# Side-chain swaps in a nanobody against an anti-sigma factor antagonist

The starting design was a nanobody that lay across a helix and a neighbouring loop of its target, an anti-sigma factor antagonist from Pseudomonadota. All structures and binding outcomes described here were predicted by computer, not measured.

Target: MNLPTREQAGVLIVSVSGRIDHNASEEFTKALEPLLDRCAKGCPALLLDFSGVDYISSAGLRVLMLASRRSKVQQGVFAIAALQPMVQEVFAISRFNLIVPCYISVDAACRVIGA

Starting nanobody: QVQLVESGGGLVQAGGSLRLSCAASGRTSSILIMAWFRRAPGKEREFVAAISWSSGRTYYTDSVKGRFTISRDHAKNTVSLQMNSLRPEDTAVYYCAAFYVPTRTGLIVLSWGQGTRVTVSA

Residues are numbered sequentially along each chain, not by an antibody scheme. The nanobody's first two binding loops, CDR1 and CDR2, faced the helix, where Ser52, Arg57 and Tyr59 converged on target Glu89. Its third, CDR3, paired backbone to backbone with target Cys102 and Ile104, while its framework met target Ile93 and Arg95. Each variant was built on the best design so far, the current lead, and compared with it.

## Variant 1

Swapping leucine 110 to tyrosine in CDR3 was predicted to strengthen binding, and the variant became the current lead. Leucine had touched only target Leu98. Tyrosine instead lay against target Ala92, Arg95 and Asn97 and hydrogen-bonded to the backbone of Ala92. Its longer reach toward the helix may explain the gain.

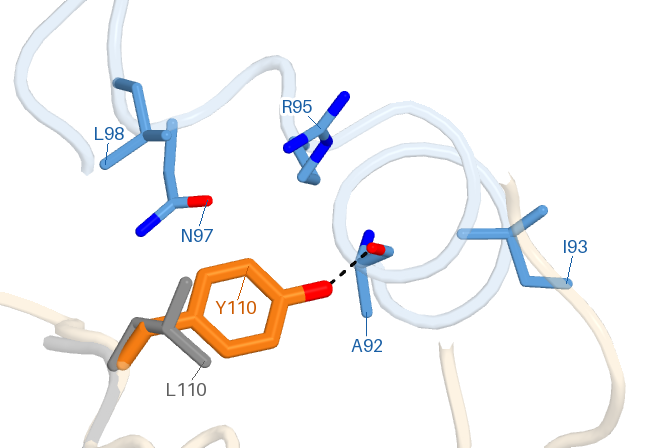
Leucine 110 (gray) to tyrosine (orange), with target Ala92, Arg95, Asn97 and Leu98 in blue. Each close-up shows one of several predicted models, with close polar atoms joined by dashes; some don't hold up in repeat predictions, and the text doesn't count them.

## Variant 2

Isoleucine 33 to phenylalanine, in CDR1, ranked far worse and was dropped. The ring kept target Glu89 and Ala92 but traded Gln88 for Ile93, and nanobody Ile108 lost a backbone hydrogen bond to target Asn97. The extra bulk may have shifted how the nanobody sat on the helix.

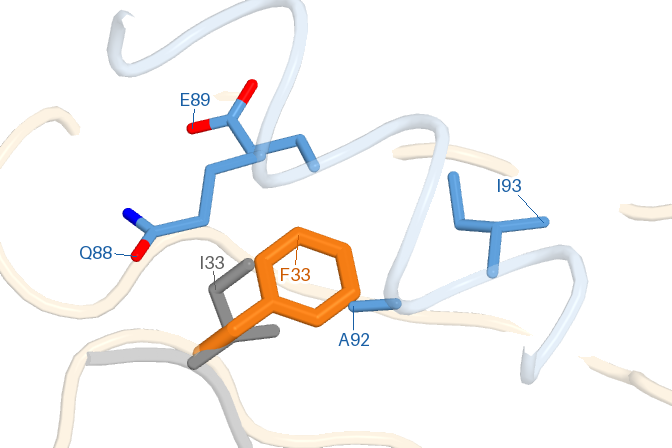
Isoleucine 33 to phenylalanine, beside target Gln88, Glu89, Ala92 and Ile93.

## Variant 3

The CDR3 swap of isoleucine 108 to leucine outperformed the current lead in silico and was kept. The backbone bonds to target Asn97 and Cys102 held, while the side chain exchanged contact with target Tyr103 for Ile104. Leucine branches farther from the backbone, which perhaps fitted better, even though nanobody Phe99 lost touch with target Gln88, and nanobody Tyr110 with target Asn97.

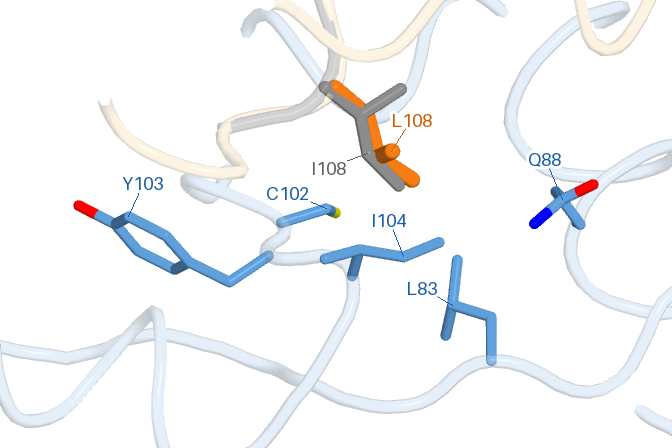
Isoleucine 108 to leucine, near target Cys102, Tyr103 and Ile104.

## Variant 4

Changing leucine 107 to arginine in CDR3 left predicted binding about the same, so the current lead stayed. Both side chains rested on target Pro101 and Tyr103. Arginine has a hydrocarbon stem beneath its charged tip, which probably stood in for leucine.

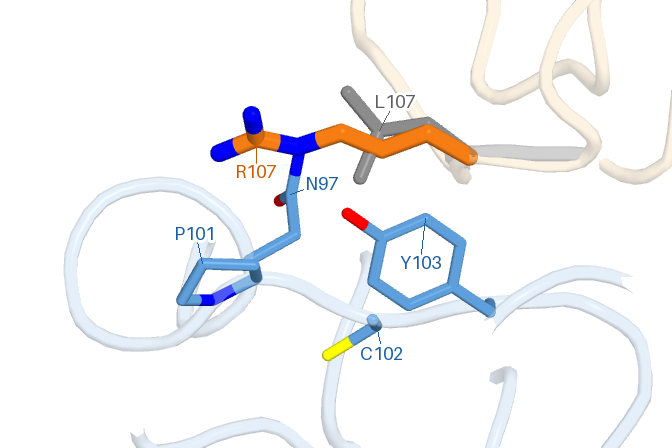
Leucine 107 to arginine, alongside target Pro101 and Tyr103.

## Variant 5

Leucine 108 to tyrosine ranked about level with the current lead and was not adopted. Tyrosine preserved leucine's contacts and also reached target Leu83 and Gln88, hydrogen-bonding to the latter. Meanwhile, nanobody Ser52 lost its hydrogen bond to target Glu89. A broader footprint at one position did not add up to a better design.

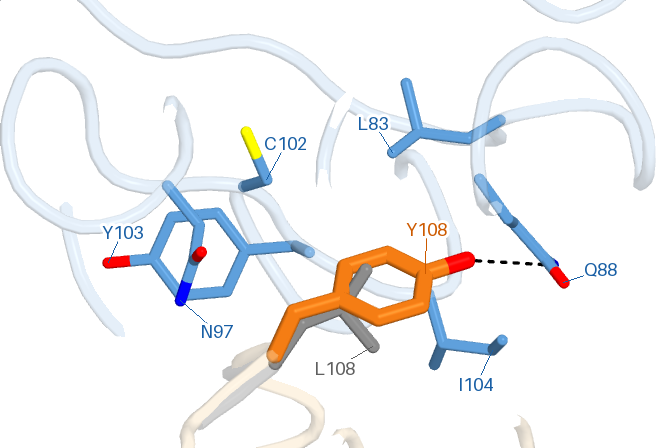
Leucine 108 to tyrosine, among target Leu83, Gln88, Cys102, Tyr103 and Ile104.

## Variant 6

With glycine 106 changed to arginine in CDR3, the nanobody was predicted to bind much more weakly, and glycine stayed. The backbone bond to target Ile104 survived, and the new side chain touched target Ala108, but its positive charge came close to target Arg111. Repulsion is a plausible cause, as is the loss of glycine's small size and flexibility.

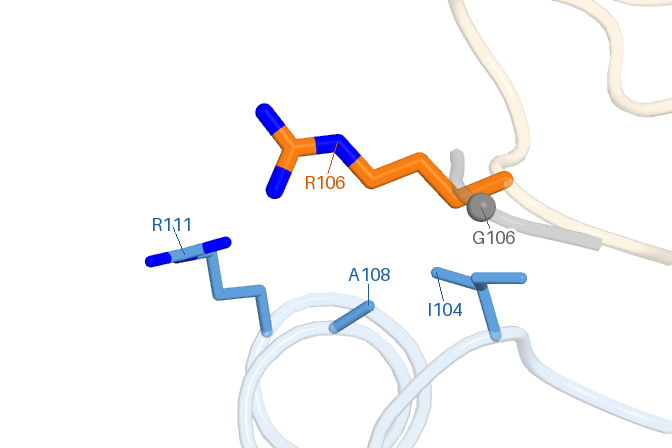
Glycine 106 to arginine, with target Ile104, Ala108 and Arg111.

## Variant 7

This variant combined leucine 107 to glutamine, leucine 108 to isoleucine and tyrosine 110 to leucine. It ranked far worse and was set aside. Gln107 lost target Pro101, Ile108 kept only its backbone pairing with target Cys102, and Leu110 gave up target Ala92. The salt bridge from nanobody Arg57 to target Glu89 also disappeared. Two of the swaps undid earlier gains, but the damage cannot be apportioned among the three.

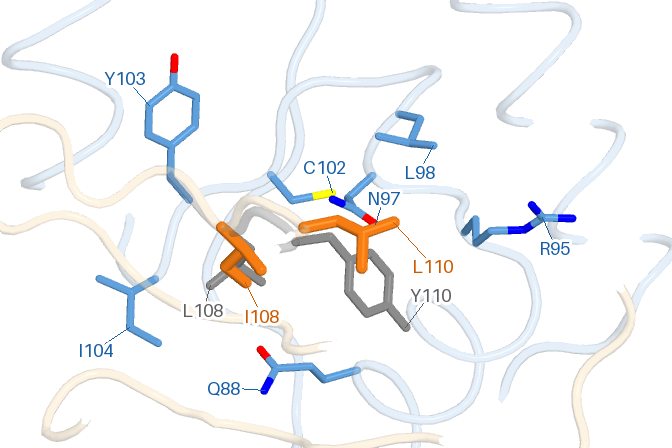
Leucine 108 to isoleucine and tyrosine 110 to leucine, with target Arg95, Asn97, Leu98 and Cys102.

## Variant 8

In CDR1, isoleucine 33 to valine made little difference to predicted binding, and the current lead was retained. Valine, one carbon smaller, no longer reached target Gln88 but still covered Glu89 and Ala92. This position seemed to accept trimming more readily than an aromatic ring.

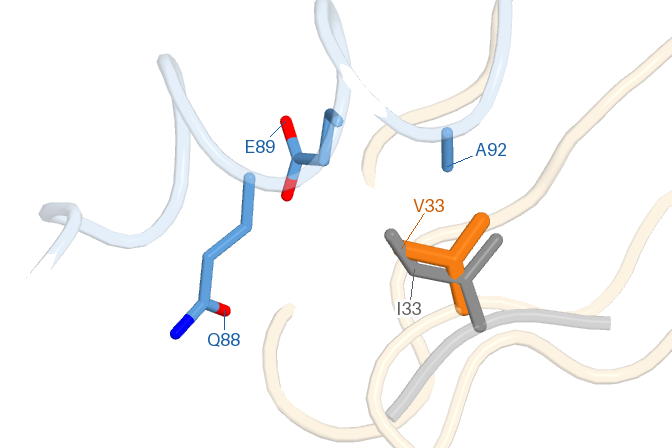
Isoleucine 33 to valine, beside target Gln88, Glu89 and Ala92.

## Variant 9

Glycine 106 to alanine, leucine 107 to isoleucine and tyrosine 110 to phenylalanine were tried together in CDR3. The variant underperformed badly in silico and was discarded. The old residues had engaged both the target's loop and its helix, but the altered nanobody could not be placed reliably, so contacts cannot explain the result.

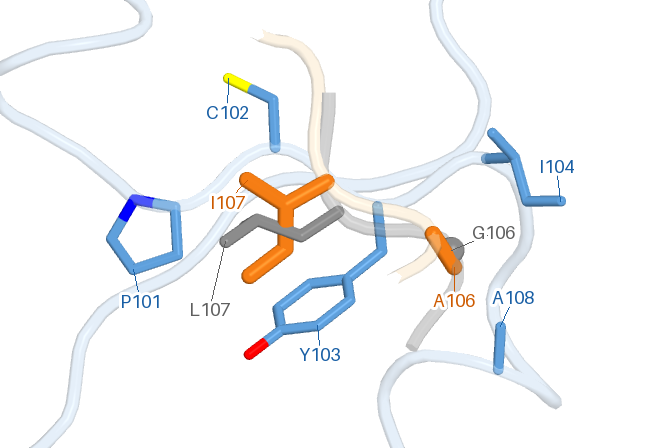
Glycine 106 to alanine and leucine 107 to isoleucine, near target Pro101, Tyr103 and Ile104.

## Variant 10

Tyrosine 110 to methionine ranked about the same, leaving the current lead in place. Methionine still lay against target Ala92 and Arg95, without tyrosine's hydrogen bond. This suggests that tyrosine's advantage over leucine owed more to reach and fit than to its hydroxyl group.

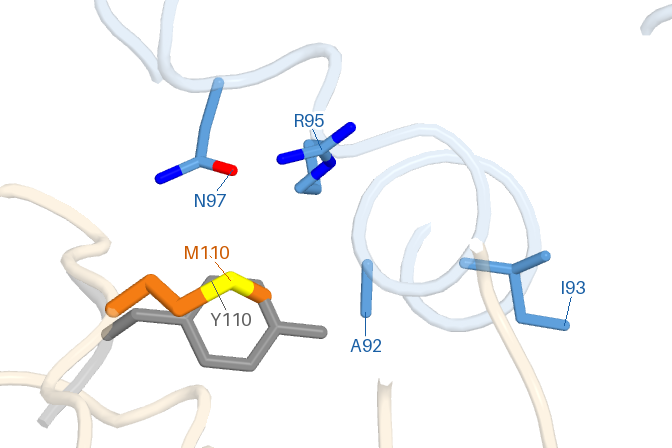
Tyrosine 110 to methionine, with target Ala92, Ile93, Arg95 and Asn97.

## Variant 11

Swapping arginine 57 to methionine in CDR2 was predicted to weaken binding greatly, and arginine was kept. It had touched target Met86 and formed a salt bridge with Glu89, whereas methionine found no lasting partner. Nanobody Ser52 and Tyr59 also lost their hydrogen bonds to that glutamate, so the charge pair may have organized the whole polar cluster.

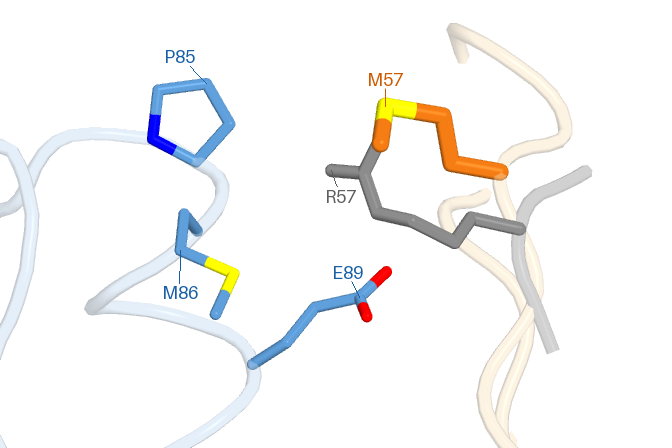
Arginine 57 to methionine, near target Pro85, Met86 and Glu89.

## Variant 12

Arginine 57 to asparagine ranked far worse and was not carried forward. The short, neutral amide only grazed target Glu89 and missed Met86. With methionine offering length and asparagine polarity, the likeliest reading is that this position needed a positive charge on a long side chain.

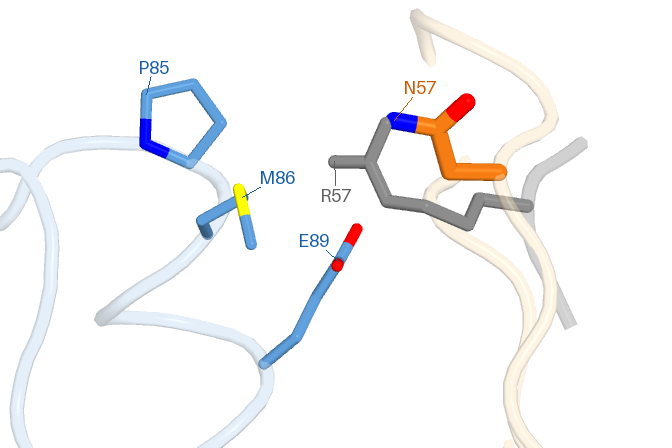
Arginine 57 to asparagine, near target Pro85, Met86 and Glu89.

## Variant 13

Each binding loop received a swap: isoleucine 33 to lysine, arginine 57 to isoleucine and glycine 106 to valine. The variant was predicted to bind far more weakly and was dropped. No dependable arrangement of the complex emerged. Removing the salt bridge to target Glu89 may have contributed, but its effect cannot be separated from the others.

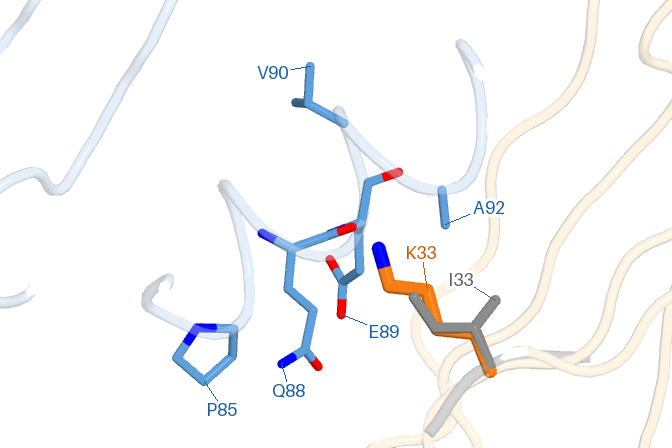
Isoleucine 33 to lysine, overlaid on the current lead's pose, with target Gln88, Glu89 and Ala92.

## Variant 14

In CDR3, threonine 105 to tyrosine, leucine 107 to tryptophan and tyrosine 110 to isoleucine together ranked far worse, and none was kept. Thr105 had rested on target Val112, Leu107 on target Pro101 and Tyr103, and Tyr110 on target Ala92 and Arg95. The variant's placement was too uncertain to show what became of those contacts.

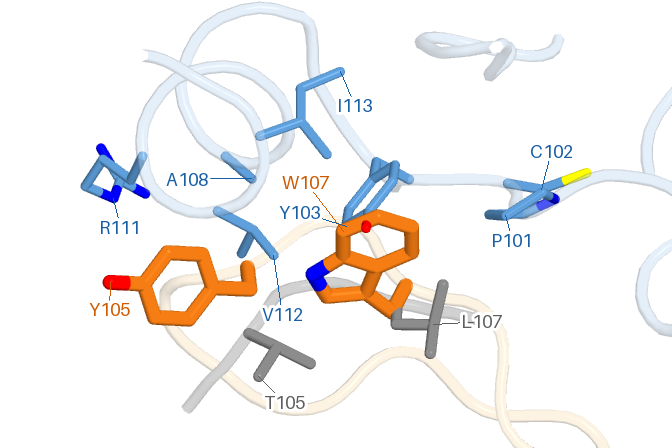
Threonine 105 to tyrosine and leucine 107 to tryptophan, overlaid on the current lead's pose, with target Pro101, Tyr103 and Val112.

## Variant 15

Leucine 32 to threonine, in CDR1, underperformed by a wide margin in silico and was rejected. Leucine had merely brushed target Gln88, and threonine hydrogen-bonded to it. However, nanobody Ile33 lost target Gln88 and Ala92, and nanobody Leu108 lost target Ile104. The new bond may have come at the expense of more useful packing.

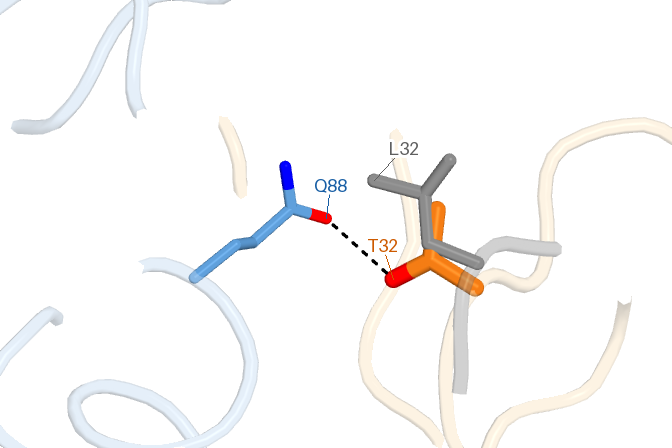
Leucine 32 to threonine, beside target Gln88.

## Variant 16

Isoleucine 33 to valine, leucine 107 to arginine and tyrosine 110 to methionine were combined. The variant was predicted to bind more tightly and became the current lead, although each swap alone had made little difference.

Val33 touched target Glu89 and Ala92, Arg107 kept target Pro101 and Tyr103, and Met110 kept target Ala92. Elsewhere, nanobody Ala50, Ser52 and Phe99 gained packing against target Ile93, Glu89 and Gln88, respectively, while nanobody Leu108 lost its backbone bond to target Asn97. The combination may have seated the nanobody more snugly on the helix, and no single swap can take the credit.

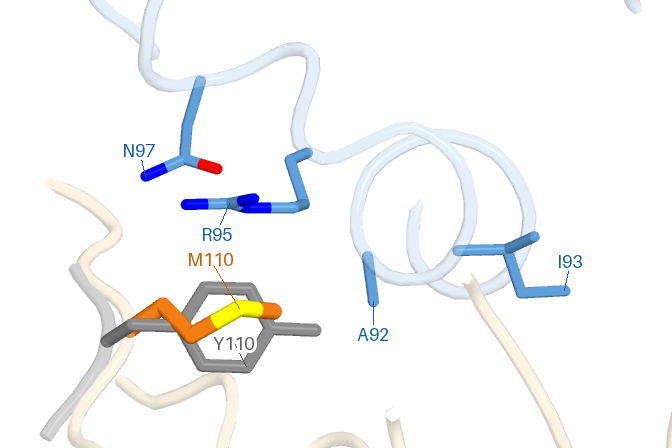
Tyrosine 110 to methionine in the combined variant, with target Ala92, Ile93, Arg95 and Asn97.

## Variant 17

Proline 102 to aspartate, in the nanobody's CDR3, ranked better and was kept. Neither residue made persistent contact with the target, so direct contacts do not explain the gain. Nanobody Leu108, however, reached target Leu83 and regained its backbone bond to target Asn97. Removing proline's rigid ring may have let the loop settle differently.

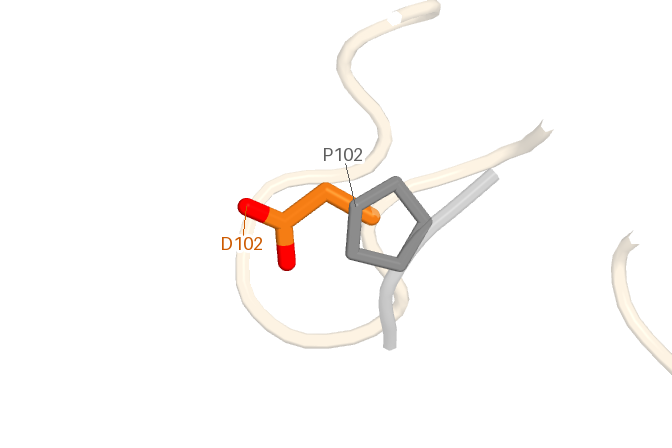
Proline 102 to aspartate, with no target residue near enough to be drawn.

## What this target wants from a binder

Variant 17 was the best design overall. It ranked far better than the start, and its interface was predicted with confidence. It carried isoleucine 33 to valine, proline 102 to aspartate, leucine 107 to arginine, isoleucine 108 to leucine and leucine 110 to methionine.

Final nanobody: QVQLVESGGGLVQAGGSLRLSCAASGRTSSILVMAWFRRAPGKEREFVAAISWSSGRTYYTDSVKGRFTISRDHAKNTVSLQMNSLRPEDTAVYYCAAFYVDTRTGRLVMSWGQGTRVTVSA

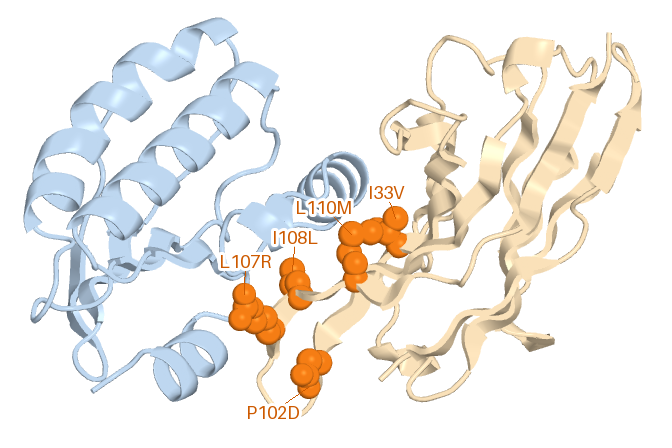
The final complex, with the target in pale blue, the nanobody in pale orange and the side chains changed from the start as orange spheres.

At the helix, the predictions favored a long, positively charged partner for target Glu89, supplied by nanobody Arg57 with support from Ser52 and Tyr59. Nearby on the nanobody, they preferred leucine at 32 and a compact aliphatic residue, valine or isoleucine, at 33.

Along the target's loop, they favored backbone pairing through nanobody Gly106 and Leu108, with tyrosine also tolerated at 108. Nanobody position 107 accepted leucine or arginine, both offering hydrocarbon to target Pro101 and Tyr103. Position 110 did best with tyrosine or methionine, near target Ala92 and Arg95, and position 102 with aspartate rather than proline. Nanobody Phe37, Phe47, Phe99 and Trp112 supplied further packing but were never varied.

The predictions argued against removing the nanobody's charge at 57, or placing phenylalanine at 33, threonine at 32 or arginine at 106, close to target Arg111. An added hydrogen bond was no guarantee of a better rank, whereas swaps that were neutral alone could be favored together.